Client: The target is the DUF5133 domain-containing protein from Streptomyces, possibly just one domain of it: MLMAHPAVLTKLIEEYDALSKLDAHNGTPAVRQRLADVAYTLCVSTGTKDVDAALVAARHQLPGARPEDDSLLTA

The starting minibinder is: SKEKKKELEKVREILSEFYKIADKFNKLSSKEKEEVVKDLFKIFKILEKFIKPSHAESLKERFEEFAKNKSPSKFTAILNALISIVEHLLD

Predicted complex (target, then binder):
Amino acid sequence: MLMAHPAVLTKLIEEYDALSKLDAHNGTPAVRQRLADVAYTLCVSTGTKDVDAALVAARHQLPGARPEDDSLLTA
Amino acid sequence: SKEKKKELEKVREILSEFYKIADKFNKLSSKEKEEVVKDLFKIFKILEKFIKPSHAESLKERFEEFAKNKSPSKFTAILNALISIVEHLLD
């Protein structure tokens, strides 16, 4: 869903990226299970059907596409 | 409306109670886990009319996966998603 907190989405993306690299290097069952869990969470958090769509949706909601804290005090 | 906001605040409180069992979820009996799934799905059905149809369909698919494999990680993911919807609607 678009309503997930940016800090939560950032953490999930970073974890997914780290686990994907670990899986490519050392694809143990534990790593694969955690990767699947993070993928599920990303899909649920973004309201999407697969992790590729979830990553696109999550990145569109992160800081950098719309900086709010650096230039905020204008009417 | 005030009636909608009061209902959503009650839903938020109910969801908060489910967070208290997160550590124990894996220790629940099969019947107890099934009841948790049903209770969370009832909350989803209350919220469904307030979210985009495509988002509702995706979340329903995740519930079906949760019902088939009642893991603690799926429980937490579903619970977080429902609270996020409620907090968005209250804001």

Consultant: None of these binders has been made or tested, so every structure and binding effect here is a prediction.

Client: The starting binder has no reliable placement on the target, so no contacts can be assigned. Briefly: Ser73 to His, Lys74 to Phe, Ala77 to Asn and Ile78 to Val in its fourth helix, and binding?

Consultant: The prediction is that they impair it. The mutant has no reliable placement either, so contacts cannot explain the difference. The start remains the incumbent.

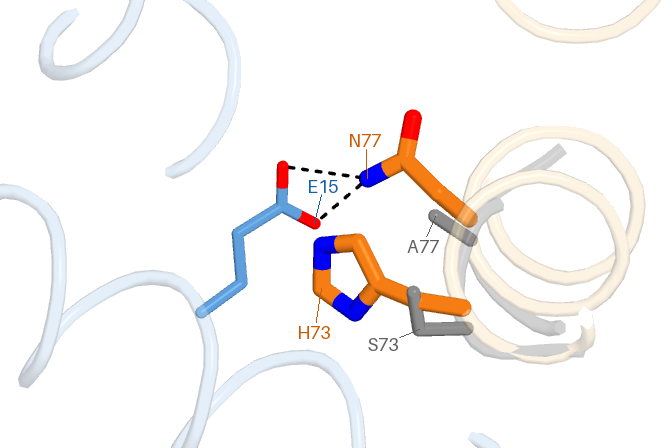
Ala77 to Asn and Ser73 to His near target Glu15, with old side chains gray, new ones orange and target residues blue. Only one of the repeated predictions is pictured each time, with dashes for its possible hydrogen bonds; some don't hold up in repeat predictions, and the text doesn't count them.

Client: From the same unplaced start, which direction does binding move with Ser58 to Trp in helix three, plus Ser73 to Met, Lys74 to Arg and Ile78 to Met?

Consultant: Sharply upward in the prediction, and a defined interface appears. Trp58 lies against target Val44, Gly47, Thr48, Lys49 and Leu72, and hydrogen-bonds to the Thr48 backbone. Met73 rests along target Arg34, Asp37, Val38 and Thr41. Arg74 forms a salt bridge with target Asp37, hydrogen-bonds to the Ala36 backbone and leans on Tyr40, which Met78 only grazes.

A broad ring, a flexible nonpolar chain and a complementary charge plausibly anchor the binder together, though none can be credited alone. This mutant becomes the incumbent.

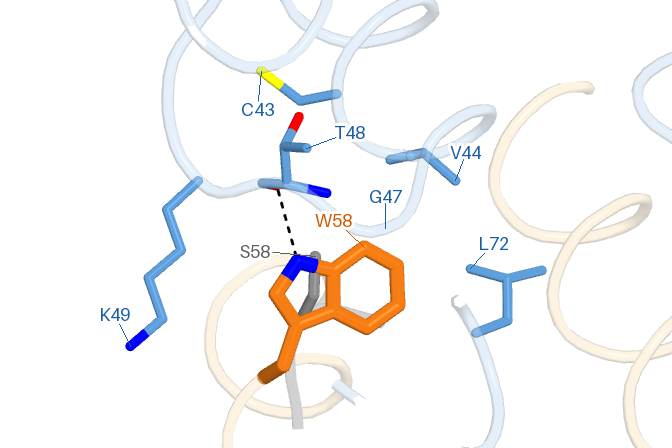
Ser58 to Trp with target Cys43, Val44, Gly47, Thr48, Lys49 and Leu72.

Client: Binder His55 touches target Leu72 and Leu73, and Glu61 pairs with target Lys49. Binder Lys52 and Ile83 make no lasting contact. Suppose Lys52 to Phe, His55 to Asn, Glu61 to Tyr and Ile83 to Val were introduced. What would happen?

Consultant: Predicted binding would weaken, so the incumbent stays. None of the new residues holds a contact. Binder Arg62 gains contacts with target Tyr40, Cys43 and Thr48, but Trp58 loses Lys49. Neutral tyrosine cannot replace the salt bridge, which may be part of the cost.

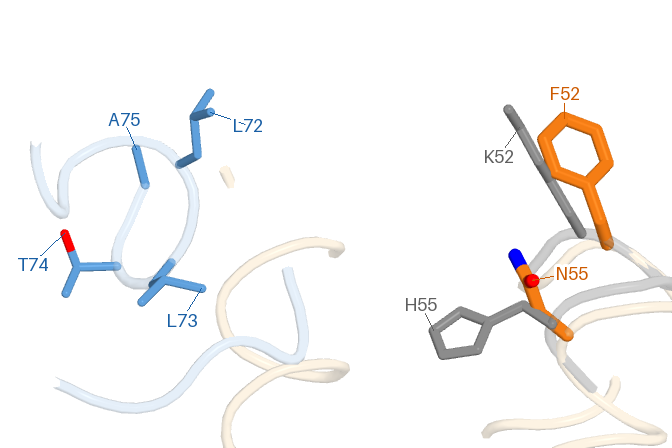
His55 to Asn and Lys52 to Phe with target Leu72, Leu73, Thr74 and Ala75.

Client: Binder Glu65 lies against target Tyr40, Ala77 nestles among target Tyr40, Thr41 and Val44, and Glu87 has no stable partner. Briefly: Glu65 to Asp, Ala77 to Leu and Glu87 to Asp?

Consultant: They severely impair predicted binding, and the mutant has no dependable pose. Leucine may be too large for the space alanine fills, although the shorter Asp65 could also contribute.

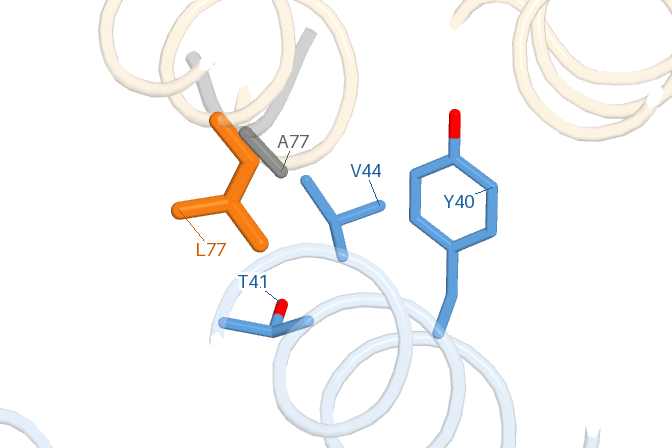
Ala77 to Leu with target Tyr40, Thr41 and Val44.

Client: Which way does binding move with Ile51 to Leu, Lys52 to Tyr, Phe66 to Tyr and Asn80 to Arg? The first two positions hold no contact, while Phe66 grazes target Tyr40 and Asn80 grazes target Leu2.

Consultant: Steeply downward, as modelled, with no trustworthy placement. Such light contacts do not explain so large a loss.

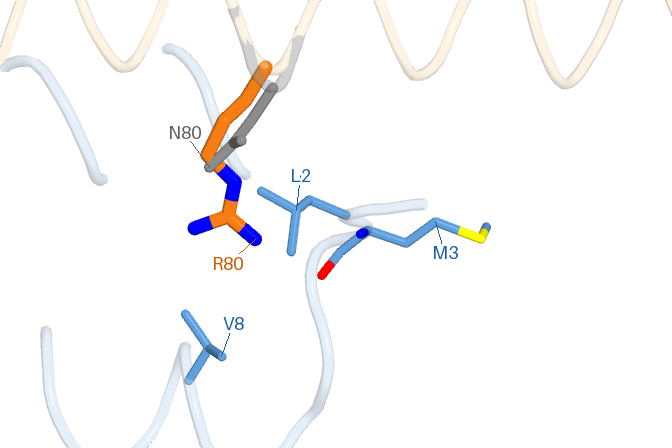
Asn80 to Arg with target Leu2, Met3 and Val8.

Client: Suppose we introduce Ser71 to Glu, Arg74 to Thr, Ala77 to Leu and Asn80 to Ile. Ser71 hydrogen-bonds to target Asp37, Arg74 grips target Ala36, Asp37 and Tyr40, Ala77 has its snug site, and Asn80 brushes target Leu2.

Consultant: Binding would be expected to weaken greatly, and the pose becomes uncertain. Removing a positive charge and adding a negative one beside target Asp37 probably hurts, and leucine may again crowd position 77.

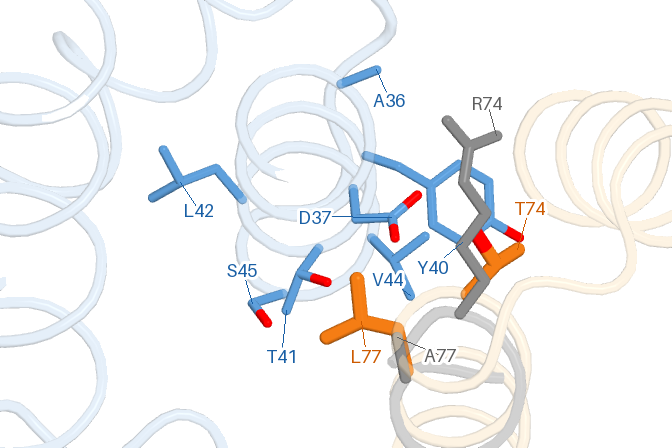
Ala77 to Leu and Arg74 to Thr with target Ala36, Asp37, Tyr40, Thr41 and Val44.

Client: Binder Arg62 has a backbone hydrogen bond with target Tyr40 and lies along Val44 and Lys49. Binder Glu65 and Phe66 also meet Tyr40, and Ser54 skims target Ala75. Briefly: Ser54 to Leu, Arg62 to Ser, Glu65 to Lys and Phe66 to Asn?

Consultant: They impair it heavily in the prediction, leaving no settled pose. Serine and asparagine offer less nonpolar surface, so they may leave target Tyr40 and Val44 poorly covered.

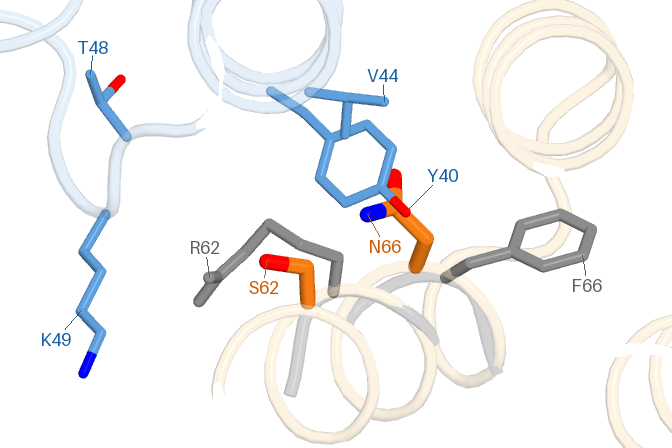
Arg62 to Ser and Phe66 to Asn with target Tyr40, Val44, Thr48 and Lys49.

Client: Which direction with Glu3 to Gln, Glu7 to Asp and His55 to Glu? The glutamates, in the first helix, hold no contact, and His55 touches target Leu72 and Leu73.

Consultant: Upward, by prediction, and this mutant becomes the incumbent. None of the new residues keeps a target contact, so the contacts do not explain the gain. The histidine's hold on those leucines appears dispensable.

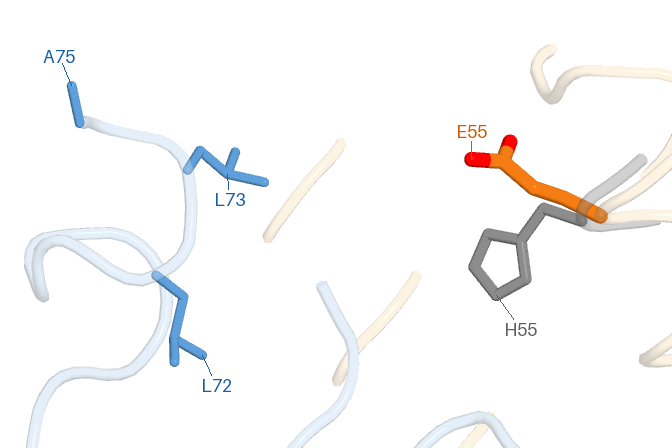
His55 to Glu with target Leu72, Leu73 and Ala75.

Client: Suppose we make Asn69 to Thr, Met73 to Asn, Arg74 to Tyr and Ser84 to Leu. Asn69 hydrogen-bonds to target Gln33, Met73 and Arg74 both contact target Asp37 and its neighbors, and Ser84 skims target Leu2.

Consultant: Modelled binding would fall a long way, with no credible placement. Asparagine is shorter and more polar than methionine, and tyrosine lacks arginine's charge, so the hold around target Asp37 probably suffers twice.

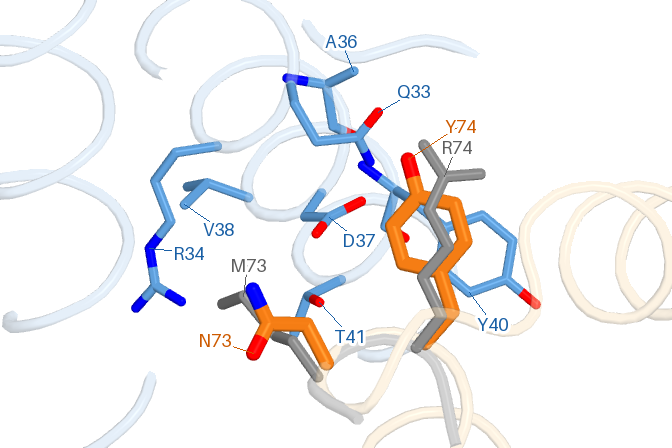
Met73 to Asn and Arg74 to Tyr with target Gln33, Arg34, Asp37, Val38 and Tyr40.

Client: Briefly: Arg62 to Phe, Asn69 to Asp, Ser71 to Val and Arg74 to Trp? Arg62 meets target Tyr40 and Val44, Asn69 bonds to target Gln33, and Ser71 and Arg74 bond to target Asp37.

Consultant: They badly impair computed binding, and the pose is unresolved. Valine has no hydroxyl and tryptophan no charge to offer target Asp37. Added hydrophobic bulk seems a poor substitute for those polar partners.

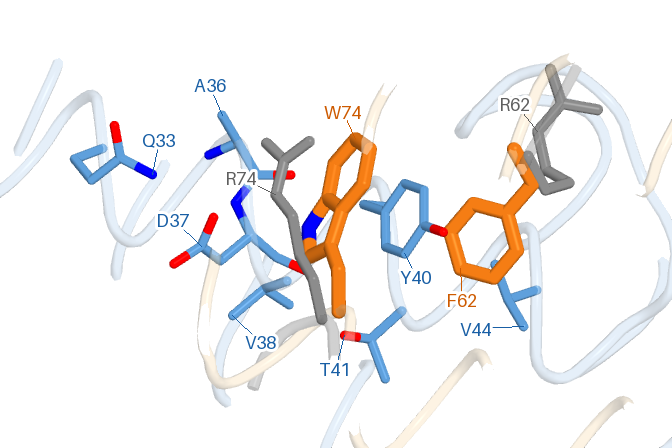
Arg74 to Trp and Arg62 to Phe with target Gln33, Asp37, Tyr40 and Val44.

Client: Binder Trp58 now covers target Leu2, Val44 and the Gly47 to Lys49 loop. Binder Phe63 and Phe66 graze target Tyr40, and Ser84 grazes target Leu2. Where does binding go with Trp58 to Tyr, Phe63 to Tyr, Phe66 to Ala and Ser84 to Glu?

Consultant: Far downward in the prediction, although the mutant still docks. Tyr58 keeps the loop contacts and hydrogen-bonds to the backbone of target Cys43 and Thr48, but loses Leu2 and Val44. Tyr63 and Ala66 brush target Tyr40, and Glu84 brushes target Leu2 and Met3. Tryptophan's wider nonpolar face may matter more than extra hydrogen bonding, though the other edits could share the blame.

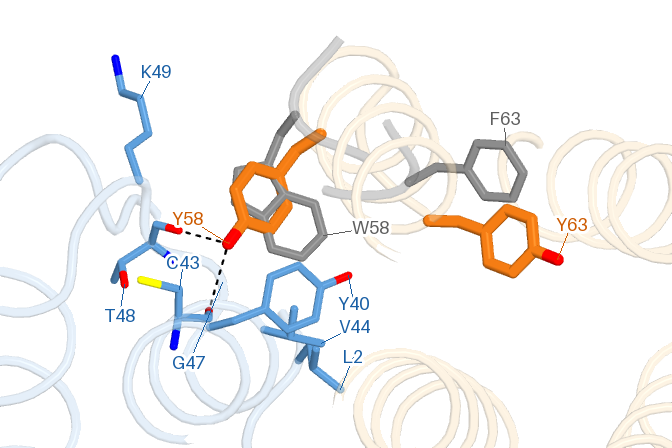
Trp58 to Tyr and Phe63 to Tyr with target Leu2, Tyr40, Cys43, Val44 and Thr48.

Client: Suppose Glu61 to Arg, Arg74 to Ala and Ser84 to Glu were introduced. Glu61 now only brushes target Lys49, Arg74 pairs with target Asp37, and Ser84 skims target Leu2.

Consultant: Predicted binding would weaken drastically, with no reliable pose. Alanine gives up the salt bridge, and Arg61 may repel target Lys49. Threonine, tyrosine, tryptophan and alanine at 74 all accompany large losses, which suggests arginine matters, though it never changes alone.

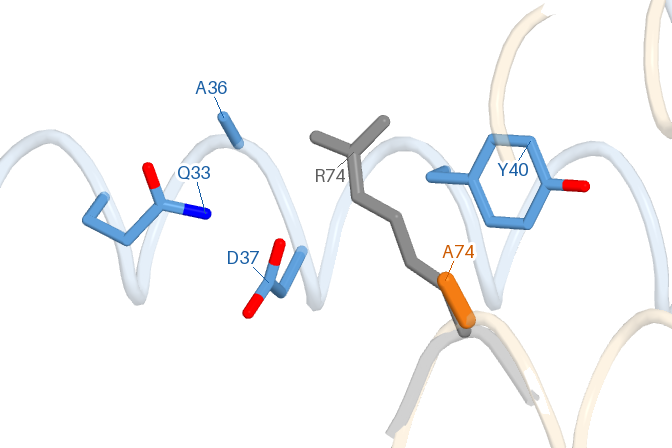
Arg74 to Ala with target Gln33, Ala36, Asp37 and Tyr40.

Client: Briefly: Glu65 to Arg, Asn69 to Asp, Met78 to Gln and Ala81 to Leu? Glu65 and, faintly, Met78 touch target Tyr40. Asn69 bonds to target Gln33, and Ala81 grazes target Leu2 and Val44.

Consultant: They strongly impair modelled binding, and no clear pose survives. Asp69 may bring unwelcome negative charge toward the target's Asp37 region, but the contacts single out no cause.

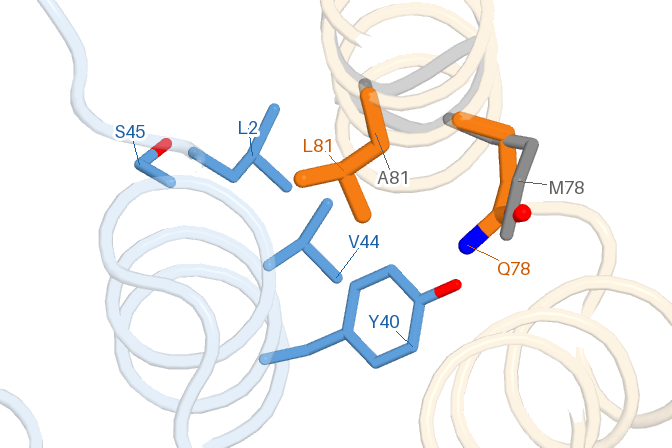
Ala81 to Leu and Met78 to Gln with target Leu2, Tyr40, Val44 and Ser45.

Client: Which direction with Trp58 to Leu, Arg62 to Lys, Glu65 to Tyr and Met73 to Phe? Trp58 covers target Val44 and the following loop, Arg62 and Glu65 meet target Tyr40, and Met73 spans target Arg34, Asp37, Val38 and Thr41.

Consultant: A long way downward, as computed, without a firm placement. Leucine has neither tryptophan's breadth nor its ring NH for the target's Thr48 backbone, which is one plausible cause.

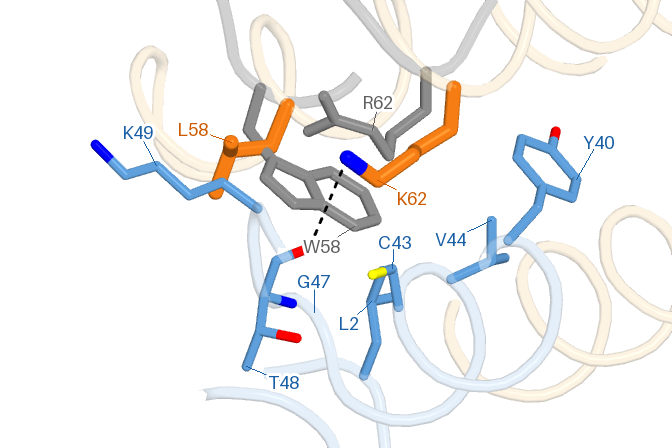
Trp58 to Leu and Arg62 to Lys with target Tyr40, Val44, Gly47, Thr48 and Lys49.

Client: Suppose we make Asn69 to Ser, Ser71 to Lys and Met73 to Phe. The first two hydrogen-bond to target Gln33 and Asp37 respectively, and Met73 lies along that same target helix.

Consultant: Binding would be expected to drop steeply, and the placement becomes doubtful. Lysine's charge suits aspartate in principle, but this loop position may need a short hydroxyl side chain. The other edits cloud that inference.

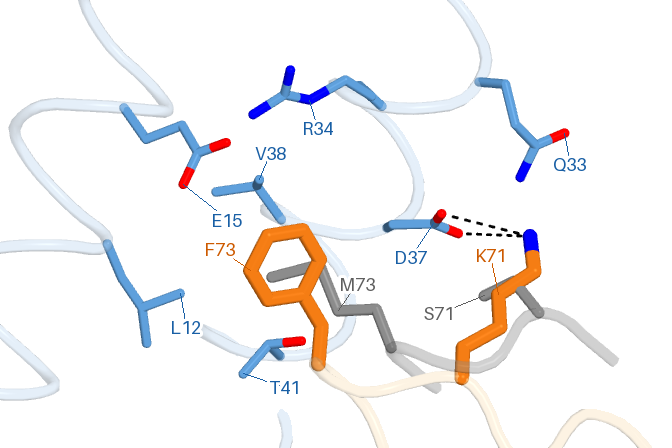
Met73 to Phe and Ser71 to Lys with target Gln33, Arg34, Asp37, Val38 and Thr41.

Client: Briefly: Lys2 to Ile, Ser71 to Thr, Pro72 to Ser and Ala81 to Lys? Binder Lys2 and Pro72 hold no contact, Ser71 bonds to target Asp37, and Ala81 grazes target Leu2 and Val44.

Consultant: They improve predicted binding, making this the incumbent. Thr71 keeps the hydrogen bond and also nestles against target Gln33 and Asp37, probably helped by its added methyl. Lys81 lies along target Val44 and hydrogen-bonds to its backbone, which a long chain with an amine tip can do. Binder Ile2 and Ser72 make no lasting contact. Both enriched contacts could contribute, but neither is isolated.

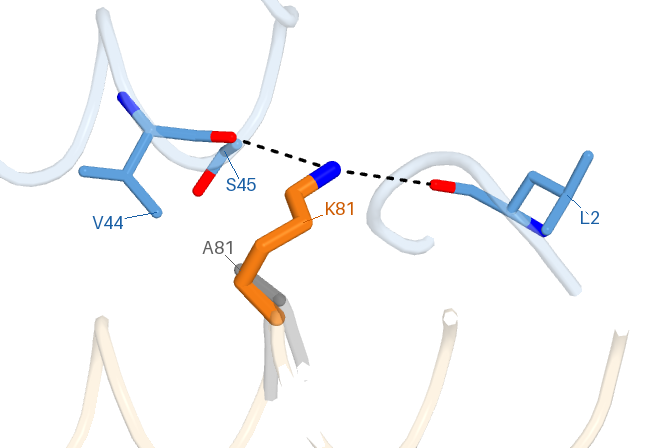
Ala81 to Lys with target Leu2, Val44 and Ser45.

Client: Which way with Val36 to Ser, Arg62 to Met, Glu65 to Pro and Met73 to Phe? Val36 has no target partner, Arg62 meets target Tyr40, Val44 and Lys49, Glu65 touches Tyr40, and Met73 spans target Arg34 to Thr41.

Consultant: Downward in the prediction, though it stays docked. Met62 keeps the backbone hydrogen bond and, with Pro65 and Phe66, rests on target Tyr40, but loses Val44 and Lys49. Phe73 reaches only target Asp37 and Val38, binder Arg74 sits less snugly against Asp37, and Ser36 makes no contact. The rigid ring may follow this surface less well than methionine, and proline may strain helix three.

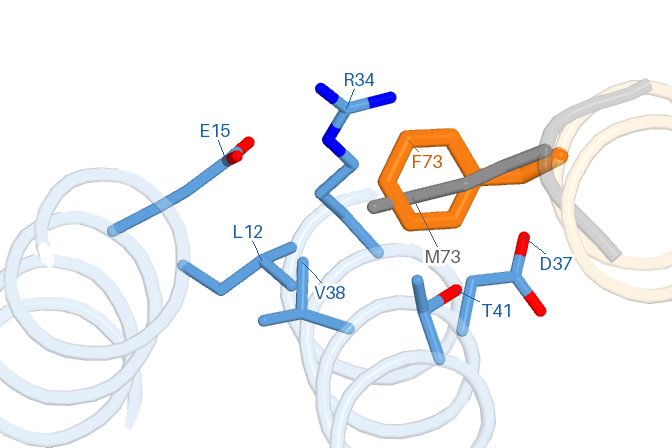
Met73 to Phe with target Arg34, Asp37, Val38 and Thr41.

Client: Suppose we introduce Trp58 to Met, Arg62 to His and Ala77 to Met. All three touch target Val44, with Trp58 also on the adjoining loop, Arg62 on Tyr40 and Lys49, and Ala77 on Tyr40 and Thr41.

Consultant: Computed binding would weaken greatly, with no convincing pose. The edits probably remove coverage at 58 and 62 while overfilling 77, as leucine may also do there.

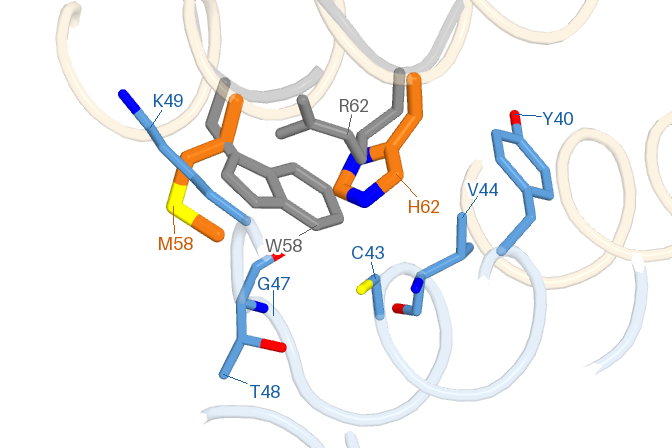
Trp58 to Met and Arg62 to His with target Tyr40, Val44, Thr48 and Lys49.

Client: Which design is best overall?

Consultant: The incumbent carrying Thr71 and Lys81, which also inherits the edits made with Trp58 and with Glu55. It has a confidently modelled interface and is predicted to bind far better than the start. Its sequence is: SIQKKKDLEKVREILSEFYKIADKFNKLSSKEKEEVVKDLFKIFKILEKFIKPSEAEWLKERFEEFAKNKTSMRFTAMLNKLISIVEHLLD

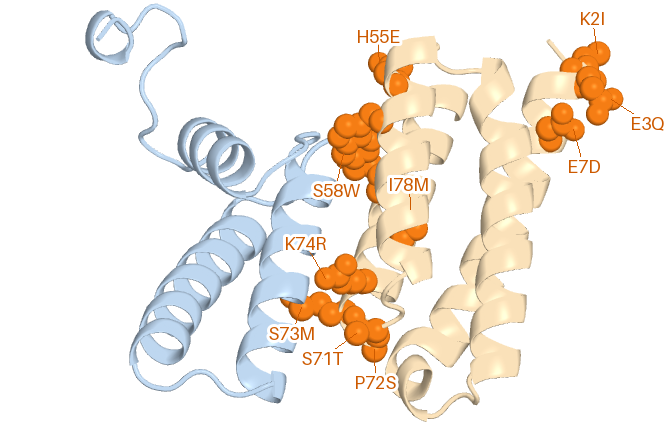
The final complex, with the target pale blue, the binder pale orange and side chains that differ from the start as orange spheres.

Client: What does this target want from a binder?

Consultant: The predictions favor covering the target helix from Gln33 to Val44 and the loop through Lys49. Around target Asp37, they favor a small hydroxyl side chain at binder position 71, flexible methionine at 73 and arginine at 74. Against target Tyr40, Thr41 and Val44, they favor a small alanine at 77, flanked by long chains in Arg62, Glu65 and Lys81. At the target loop, they favor tryptophan at 58, with Glu61 opposite Lys49.

They argue against shrinking 58, enlarging 77, removing the charge at 74, putting a ring at 73 or adding negative charge near target Asp37. Because every mutant combines edits, each of these preferences remains an inference.